Nanobody variants against a Dysgonomonas RelE/ParE family toxin

The target is a type II toxin-antitoxin system RelE/ParE family toxin from Dysgonomonas: MKVVYHRNVAEYLNELVDILYDKEYFGFKEFAYDYVDWIFEQIELSIHRKVKKQAPRHFEKYSQGLSYVVYKRNSNTSWYVFFLKQEDTYLIFYIGNNHNCAQYF

The starting binder is a nanobody, numbered sequentially along its chain: DVQLVESGGGSVQAGGSLRLSCAASGKTSNIILMGWFRQAPGKEREGVAAGDRDGGGTYYADSVKGRFTVSLDNAENTVYLQMNSLKPEDTALYYCAALSLFGTPGGRLEAHLYWGQGTQVTVSS

Co-folded model of the target and the binder:
Amino acid sequence: MKVVYHRNVAEYLNELVDILYDKEYFGFKEFAYDYVDWIFEQIELSIHRKVKKQAPRHFEKYSQGLSYVVYKRNSNTSWYVFFLKQEDTYLIFYIGNNHNCAQYF
Amino acid sequence: DVQLVESGGGSVQAGGSLRLSCAASGKTSNIILMGWFRQAPGKEREGVAAGDRDGGGTYYADSVKGRFTVSLDNAENTVYLQMNSLKPEDTALYYCAALSLFGTPGGRLEAHLYWGQGTQVTVSS
Repeated sequence: MKVVYHRNVAEYLNELVDILYDKEYFGFKEFAYDYVDWIFEQIELSIHRKVKKQAPRHFEKYSQGLSYVVYKRNSNTSWYVFFLKQEDTYLIFYIGNNHNCAQYF
Repeated sequence: DVQLVESGGGSVQAGGSLRLSCAASGKTSNIILMGWFRQAPGKEREGVAAGDRDGGGTYYADSVKGRFTVSLDNAENTVYLQMNSLKPEDTALYYCAALSLFGTPGGRLEAHLYWGQGTQVTVSS
């Protein structure tokens, strides 16, 4: 199994690290890495085992025919991962949390 | 909008202990990290300790590791700081802070740090 991230997703996750690493936002670099590593680990360890659903039409702007899975971080925060599967490869087109995504479901 | 209300500051002899608490109210669902900063006279404000609201991790400045413990009560939206083996250099104004993380319509992340009013901790030798 191989996971490949669309450039926009890679940029988004790098931006998340930069935000969480900022000293004005506590500046604990271990937290920033732990938070982003959790997202990568959830996808890379388990996306092939998750129950997959068809993405709502709103998300067709990123690609046609997307599937999605949901990763709950806690009772209030969920991460939605949108992808295409081609053979043994998962191409990740969009990642958002419930505040980005829930209104379109 | 998040409001933070601190309590537990005061004066103590070196070697003593204090426990700070801070309750959050308002739009608390976006809070991902709660913790404490401090500012001593003539010094820059520094992060002291924080708890990851979601994953349970705790994070500390090197100067307080092993002496301070941060903990969270997510049901009460409250963060605590147990301060043990206090030293005169721990004297500062301590601020509760909460980091919220939320998305925008364009899918970009934004962060906002909310602050309490501060509570004084004074450690005498």

All structures and binding effects described here are computed, and none has been measured.

1. Does N30G in the binder's CDR1 strengthen binding? Prediction: no, it roughly matches the starting design, our parent sequence for now. N30 rests against target H99 and hydrogen-bonds to it, whereas glycine hardly reaches it. Binder R108 also loses its salt bridge to target E15, so neither interaction seems essential.

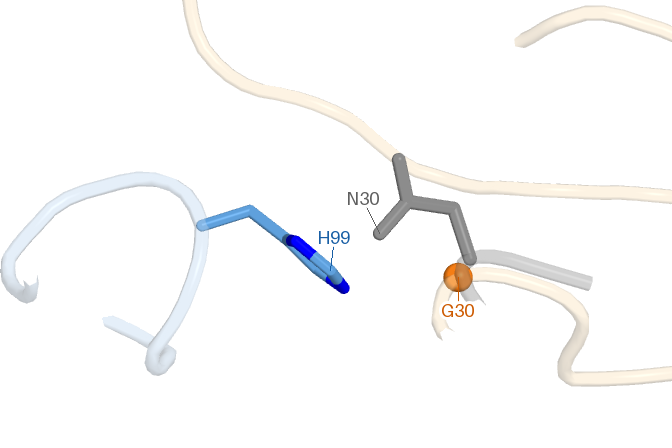
N30G beside target H99, with the old side chain gray, the new one orange and the target blue. Dashes in these pictures mark polar contacts in a single prediction; the text goes by what most predictions agree on, which may be fewer bonds.

2. Tighter or looser binding after L33Q in CDR1 with G103D and L109I in CDR3? Prediction: much looser, with no reliable placement of the binder. In the parent sequence, L33 contacts target F26 and F31, G103 grazes target N97, H99 and N100, and L109 meets target Y12 and L16. Polar glutamine may suit the aromatic patch poorly, but its effect is not isolated.

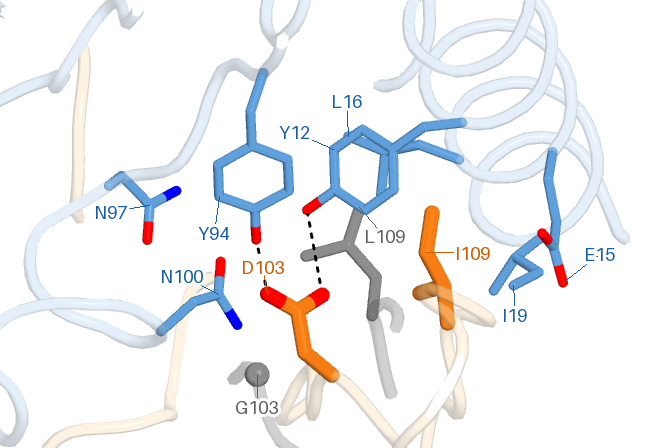
L109I and G103D, with target Y12, L16, N97 and N100.

3. Is N30H likely to harm binding? Prediction: no, it is probably neutral. Histidine keeps both the packing and the hydrogen bond with target H99, apparently doing the same job as asparagine. The parent sequence keeps N30.

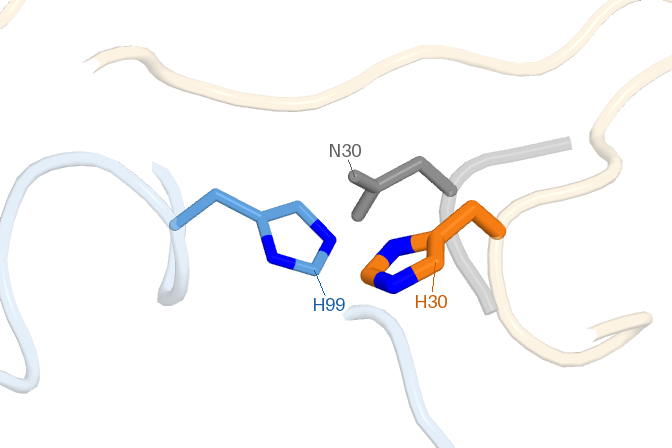
N30H beside target H99.

4. Would you say L33D, D52S and L99I push affinity up or down? Prediction: far down, and the bound arrangement is uncertain. Originally, D52 in CDR2 touches target F31 and forms a salt bridge with target R73, while L99 in CDR3 meets target Y25. Burying a charge at binder position 33 against phenylalanines is a plausible cause, though the other mutations may contribute.

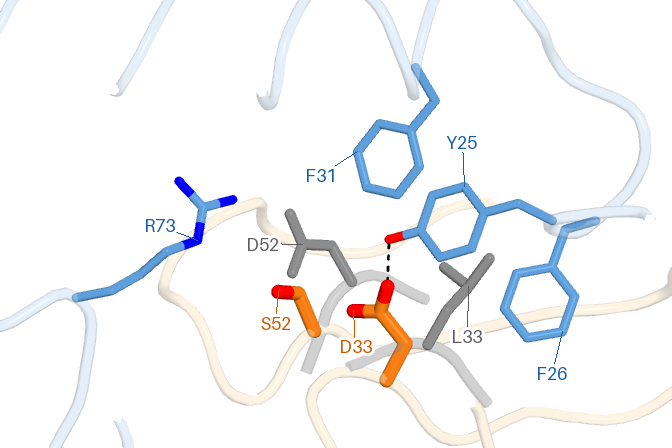
L33D and D52S, with target Y25, F26, F31 and R73.

5. What do I32F in CDR1 and A97V in CDR3 do to affinity? Prediction: they lower it sharply. I32 normally fits against target F31 and Y35, and A97 against target F26. Both replacements are larger and may crowd these rings, but there is no dependable structure to confirm it.

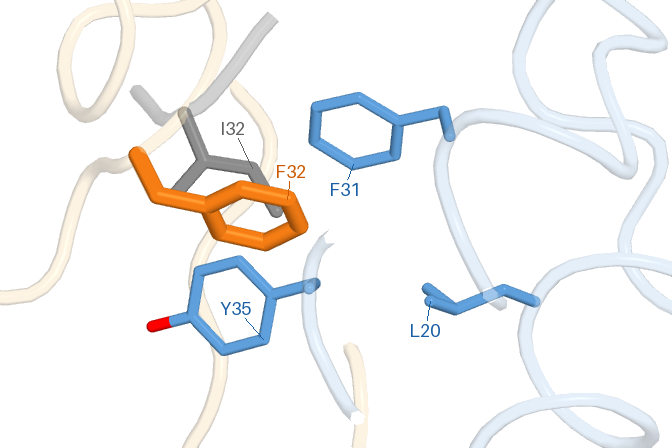
I32F with target L20, F31 and Y35.

6. Does Y59V in CDR2 give stronger binding than the parent sequence? Prediction: no, binding weakens greatly. Tyrosine lies across target F28, E30 and F31 and hydrogen-bonds to target D34. Valine's contacts are unresolved, but it has no hydroxyl and is probably too short to cover this surface.

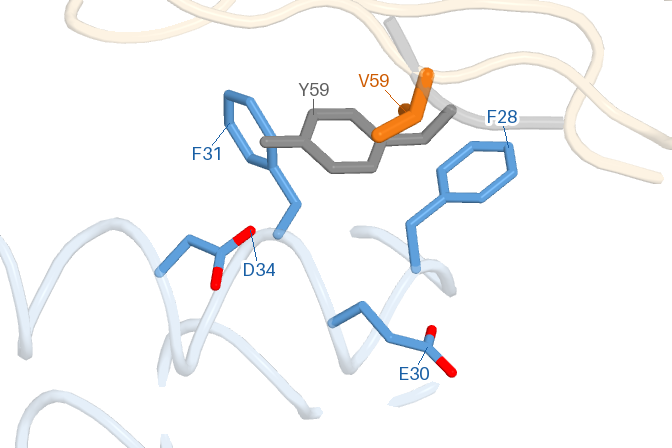
Y59V with target F28, E30, F31 and D34.

7. Tighter or looser with Y59W? Prediction: far looser, again without a trustworthy complex. An aromatic ring alone seems insufficient: tryptophan is bulkier than tyrosine and has no hydroxyl to offer target D34.

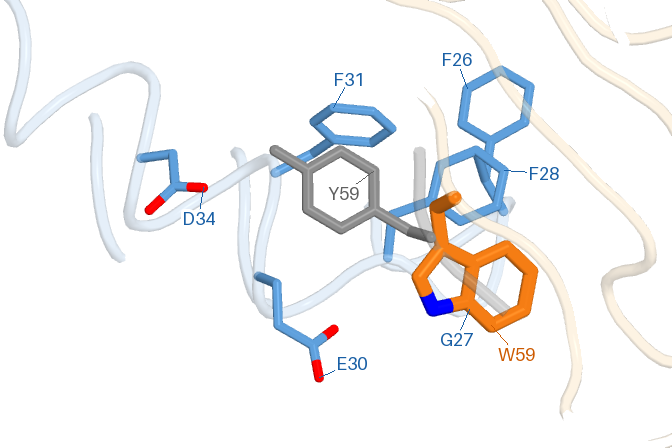
Y59W with target F26, F28, E30, F31 and D34.

8. Is L33F likely to be harmful? Prediction: yes, binding weakens. Leucine's fit against target F26 and F31 gives way to an uncertain arrangement. Since phenylalanine is also hydrophobic, size and shape probably matter here.

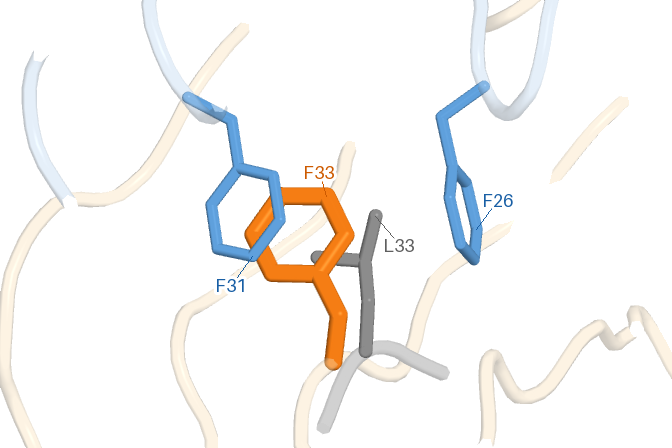
L33F with target F26 and F31.

9. Which way would you expect I32S with Y59E to move affinity? Prediction: steeply down, leaving no clear binding mode. Both original residues touch target F31. Serine offers less hydrophobic surface, and glutamate may be repelled by target E30 and D34, though these effects cannot be separated.

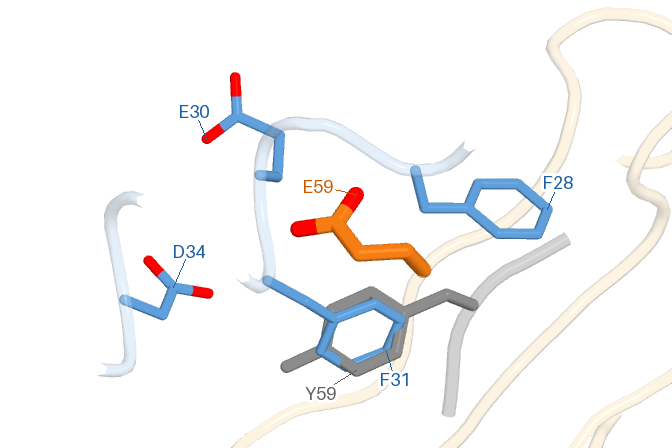
Y59E with target F28, E30, F31 and D34.

10. What does G55V in CDR2 do to affinity? Prediction: it raises it. Glycine only brushes target R73, while valine packs against it, plausibly filling unused space at the interface. This variant becomes the parent sequence.

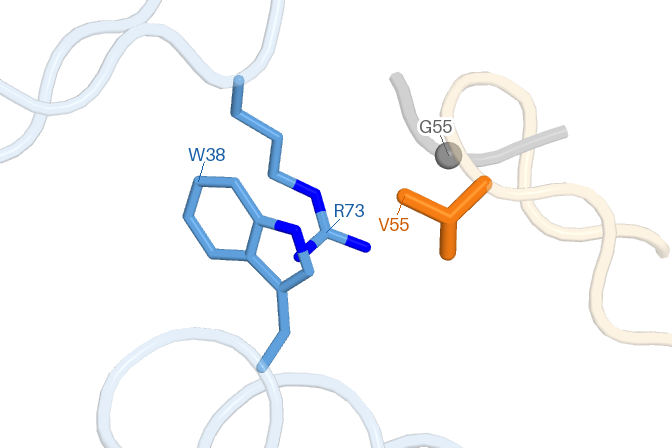
G55V with target W38 and R73.

11. Does L109I bring stronger binding? Prediction: no, it is about level with the parent sequence. Isoleucine keeps leucine's contacts with target Y12 and L16 and adds E15 and I19, while binder S29 loses contact with target N76. Broader local packing brings no evident net gain, so L109 stays.

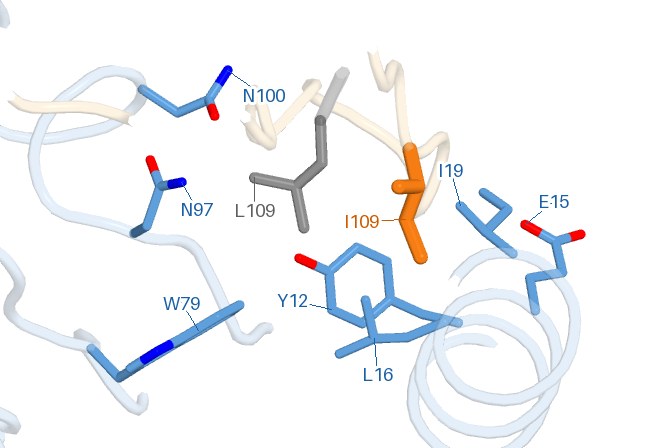
L109I with target Y12, E15, L16 and I19.

12. Tighter or looser after G35R in CDR1? Prediction: looser. Glycine scarcely meets target F26. Arginine gains a hydrogen bond to the backbone of target Y25, but binder L33, A50 and A97 all lose their packing against F26. The long side chain seems to disrupt the pocket around that ring.

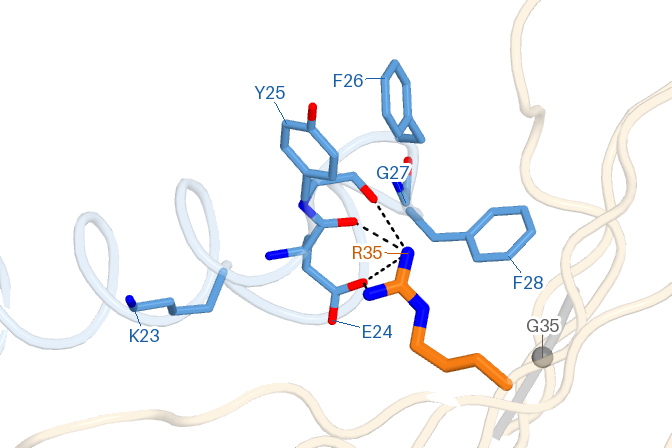
G35R with target Y25, F26 and their neighbors.

13. Is D52A likely to hurt binding? Prediction: no, it looks neutral. Alanine still touches target F31 but gives up the salt bridge to target R73. Binder V55 shifts from R73 to target D34, and binder D54 gains contact with target W38, which may compensate. The charge appears dispensable, though the parent sequence is unchanged.

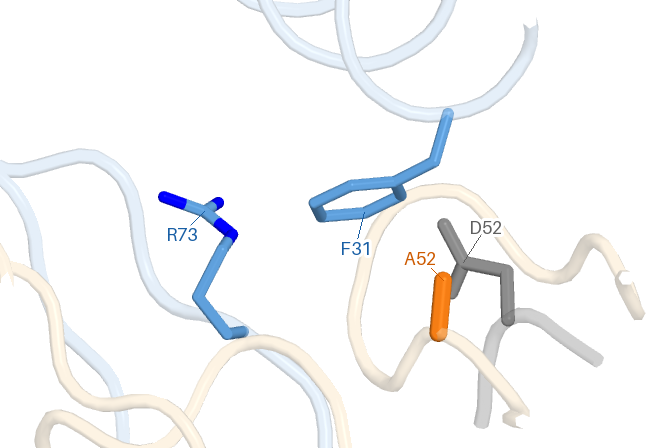
D52A with target F31 and R73.

14. In your view, do N30L and Y59F send affinity up or down? Prediction: down. Leucine packs against target H99, which N30 only skims in this parent sequence. Phenylalanine keeps target F28, E30 and F31 but loses its packing and hydrogen bond with D34, and binder V55 leaves target R73. The missing hydroxyl is a reasonable suspect, although N30L could share the blame.

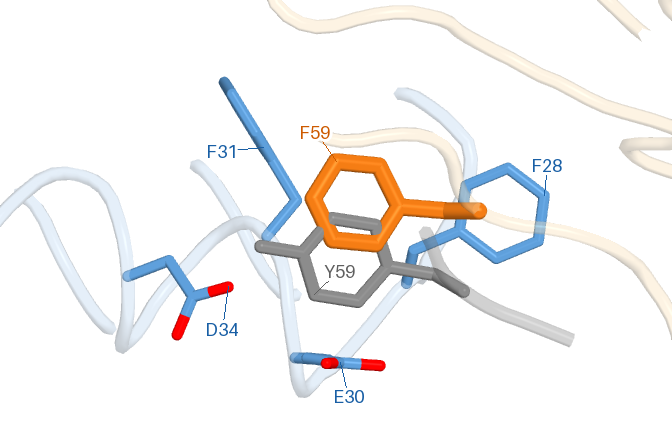
Y59F with target F28, E30, F31 and D34.

15. What happens to affinity with D52S and G56N in CDR2, plus L109I? Prediction: it rises. S52 keeps contact with target F31 without the salt bridge to R73, and N56 lightly touches target N74, where glycine had no steady partner. I109 adds packing with target E15 and I19 and a backbone hydrogen bond to E15. Binder D54 also trades its salt bridge with target R73 for contacts with target Y35 and T77. L109I alone looks neutral, so the gain may need the CDR2 mutations. All three carry forward.

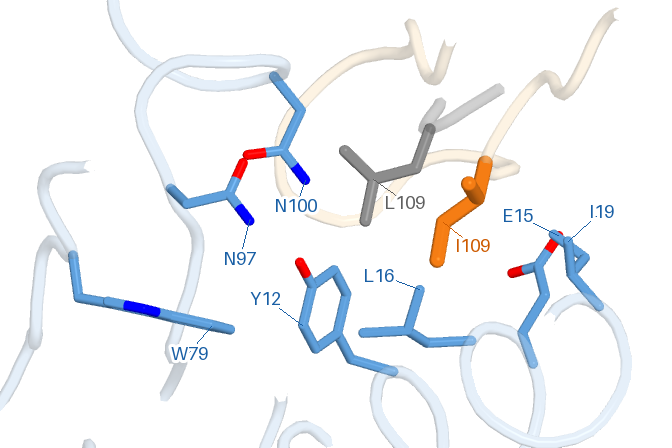
L109I with target Y12, E15, L16 and I19.

16. Do L33I, A50Y and D54S strengthen binding? Prediction: no, it weakens severely, and the binder cannot be placed reliably. In the parent sequence, L33 and CDR2's A50 both contact target F26, while D54 hydrogen-bonds to target Y35, T77 and H99. Tyrosine may overfill alanine's space, isoleucine may fit differently, and serine may fall short of those polar partners.

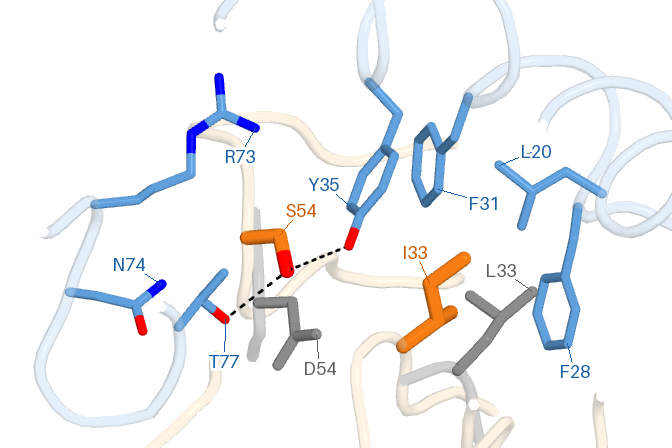
D54S and L33I, with target F31, Y35, N74 and T77.

17. Tighter or looser after V55G, N56G and I109L? Prediction: looser. These reversions leave only D52S in place. Binder position 55 loses its packing against target F31, D34, Y35 and R73, and position 56 its light touch on target N74. Position 109 exchanges target E15 and I19 for H99 and N100. Losing valine probably contributes, given variant 10.

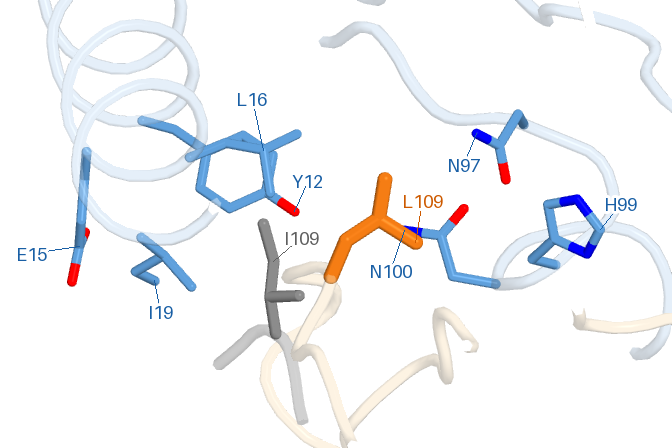
I109L with target Y12, E15, L16, I19, H99 and N100.

18. Are N30Y in CDR1 and F102M in CDR3 likely to be harmful? Prediction: no, they are likely beneficial. Where N30 hydrogen-bonds to target H99, tyrosine spreads over target T77, N97 and H99 and bonds to the H99 backbone. F102 hardly contacts H99, whereas M102 packs against it and makes a backbone hydrogen bond to target N97. Binder S29 gains hydrogen bonds too, although binder D54 loses target T77. Fuller coverage around H99 may explain the gain, and both mutations are kept, sharing the credit.

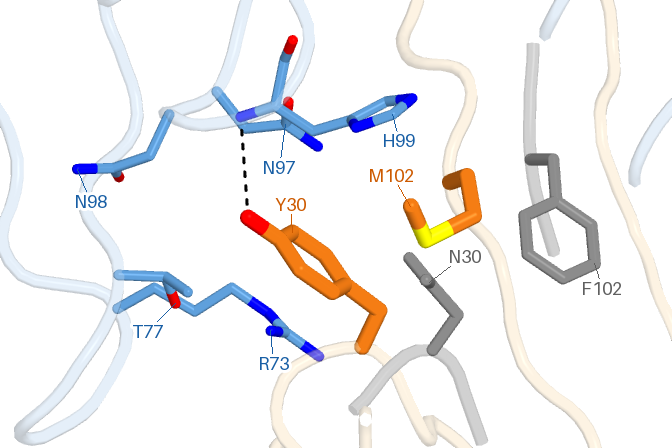
N30Y and F102M, with target T77, N97 and H99.

The best design carries N30Y, D52S, G55V, G56N, F102M and L109I, and is predicted to bind far better than the start, with a confidently modelled interface: DVQLVESGGGSVQAGGSLRLSCAASGKTSYIILMGWFRQAPGKEREGVAAGSRDVNGTYYADSVKGRFTVSLDNAENTVYLQMNSLKPEDTALYYCAALSLMGTPGGRIEAHLYWGQGTQVTVSS

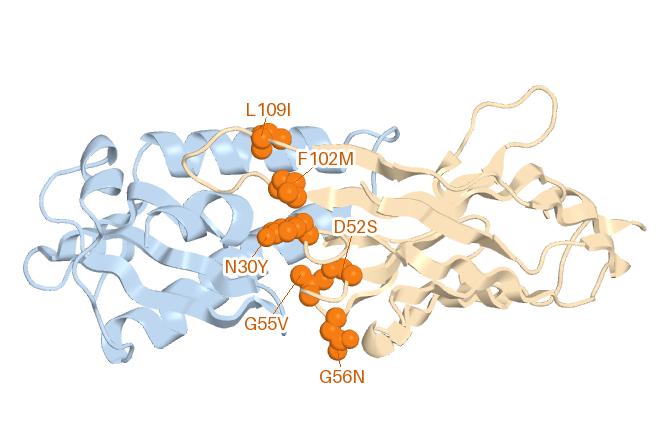
The final complex, with the target pale blue, the binder pale orange and side chains that differ from the start as orange spheres.

What, then, does this target want? The predictions favor a close hydrophobic fit around its aromatic Y25, F26, F28, F31 and Y35. Binder I32, L33, L99, L113 and framework F37 supply that surface, with small residues at 35, 50 and 97 apparently leaving room for target F26. Tyrosine is favored at binder position 59, where it combines ring packing with a hydrogen bond to target D34.

Around this core, the predictions favor valine at binder position 55, the only gain traced to a single mutation. They also favor S52, N56 and I109 as a group, with I109 against the target helix bearing Y12 and L16, and Y30 with M102 against target N97 and H99. In the final model, binder T104 and P105 additionally contact the target strand around I95. The predictions argue against replacing binder Y59, putting polar or bulkier residues at 32 and 33, or crowding target F26, even in exchange for a new hydrogen bond.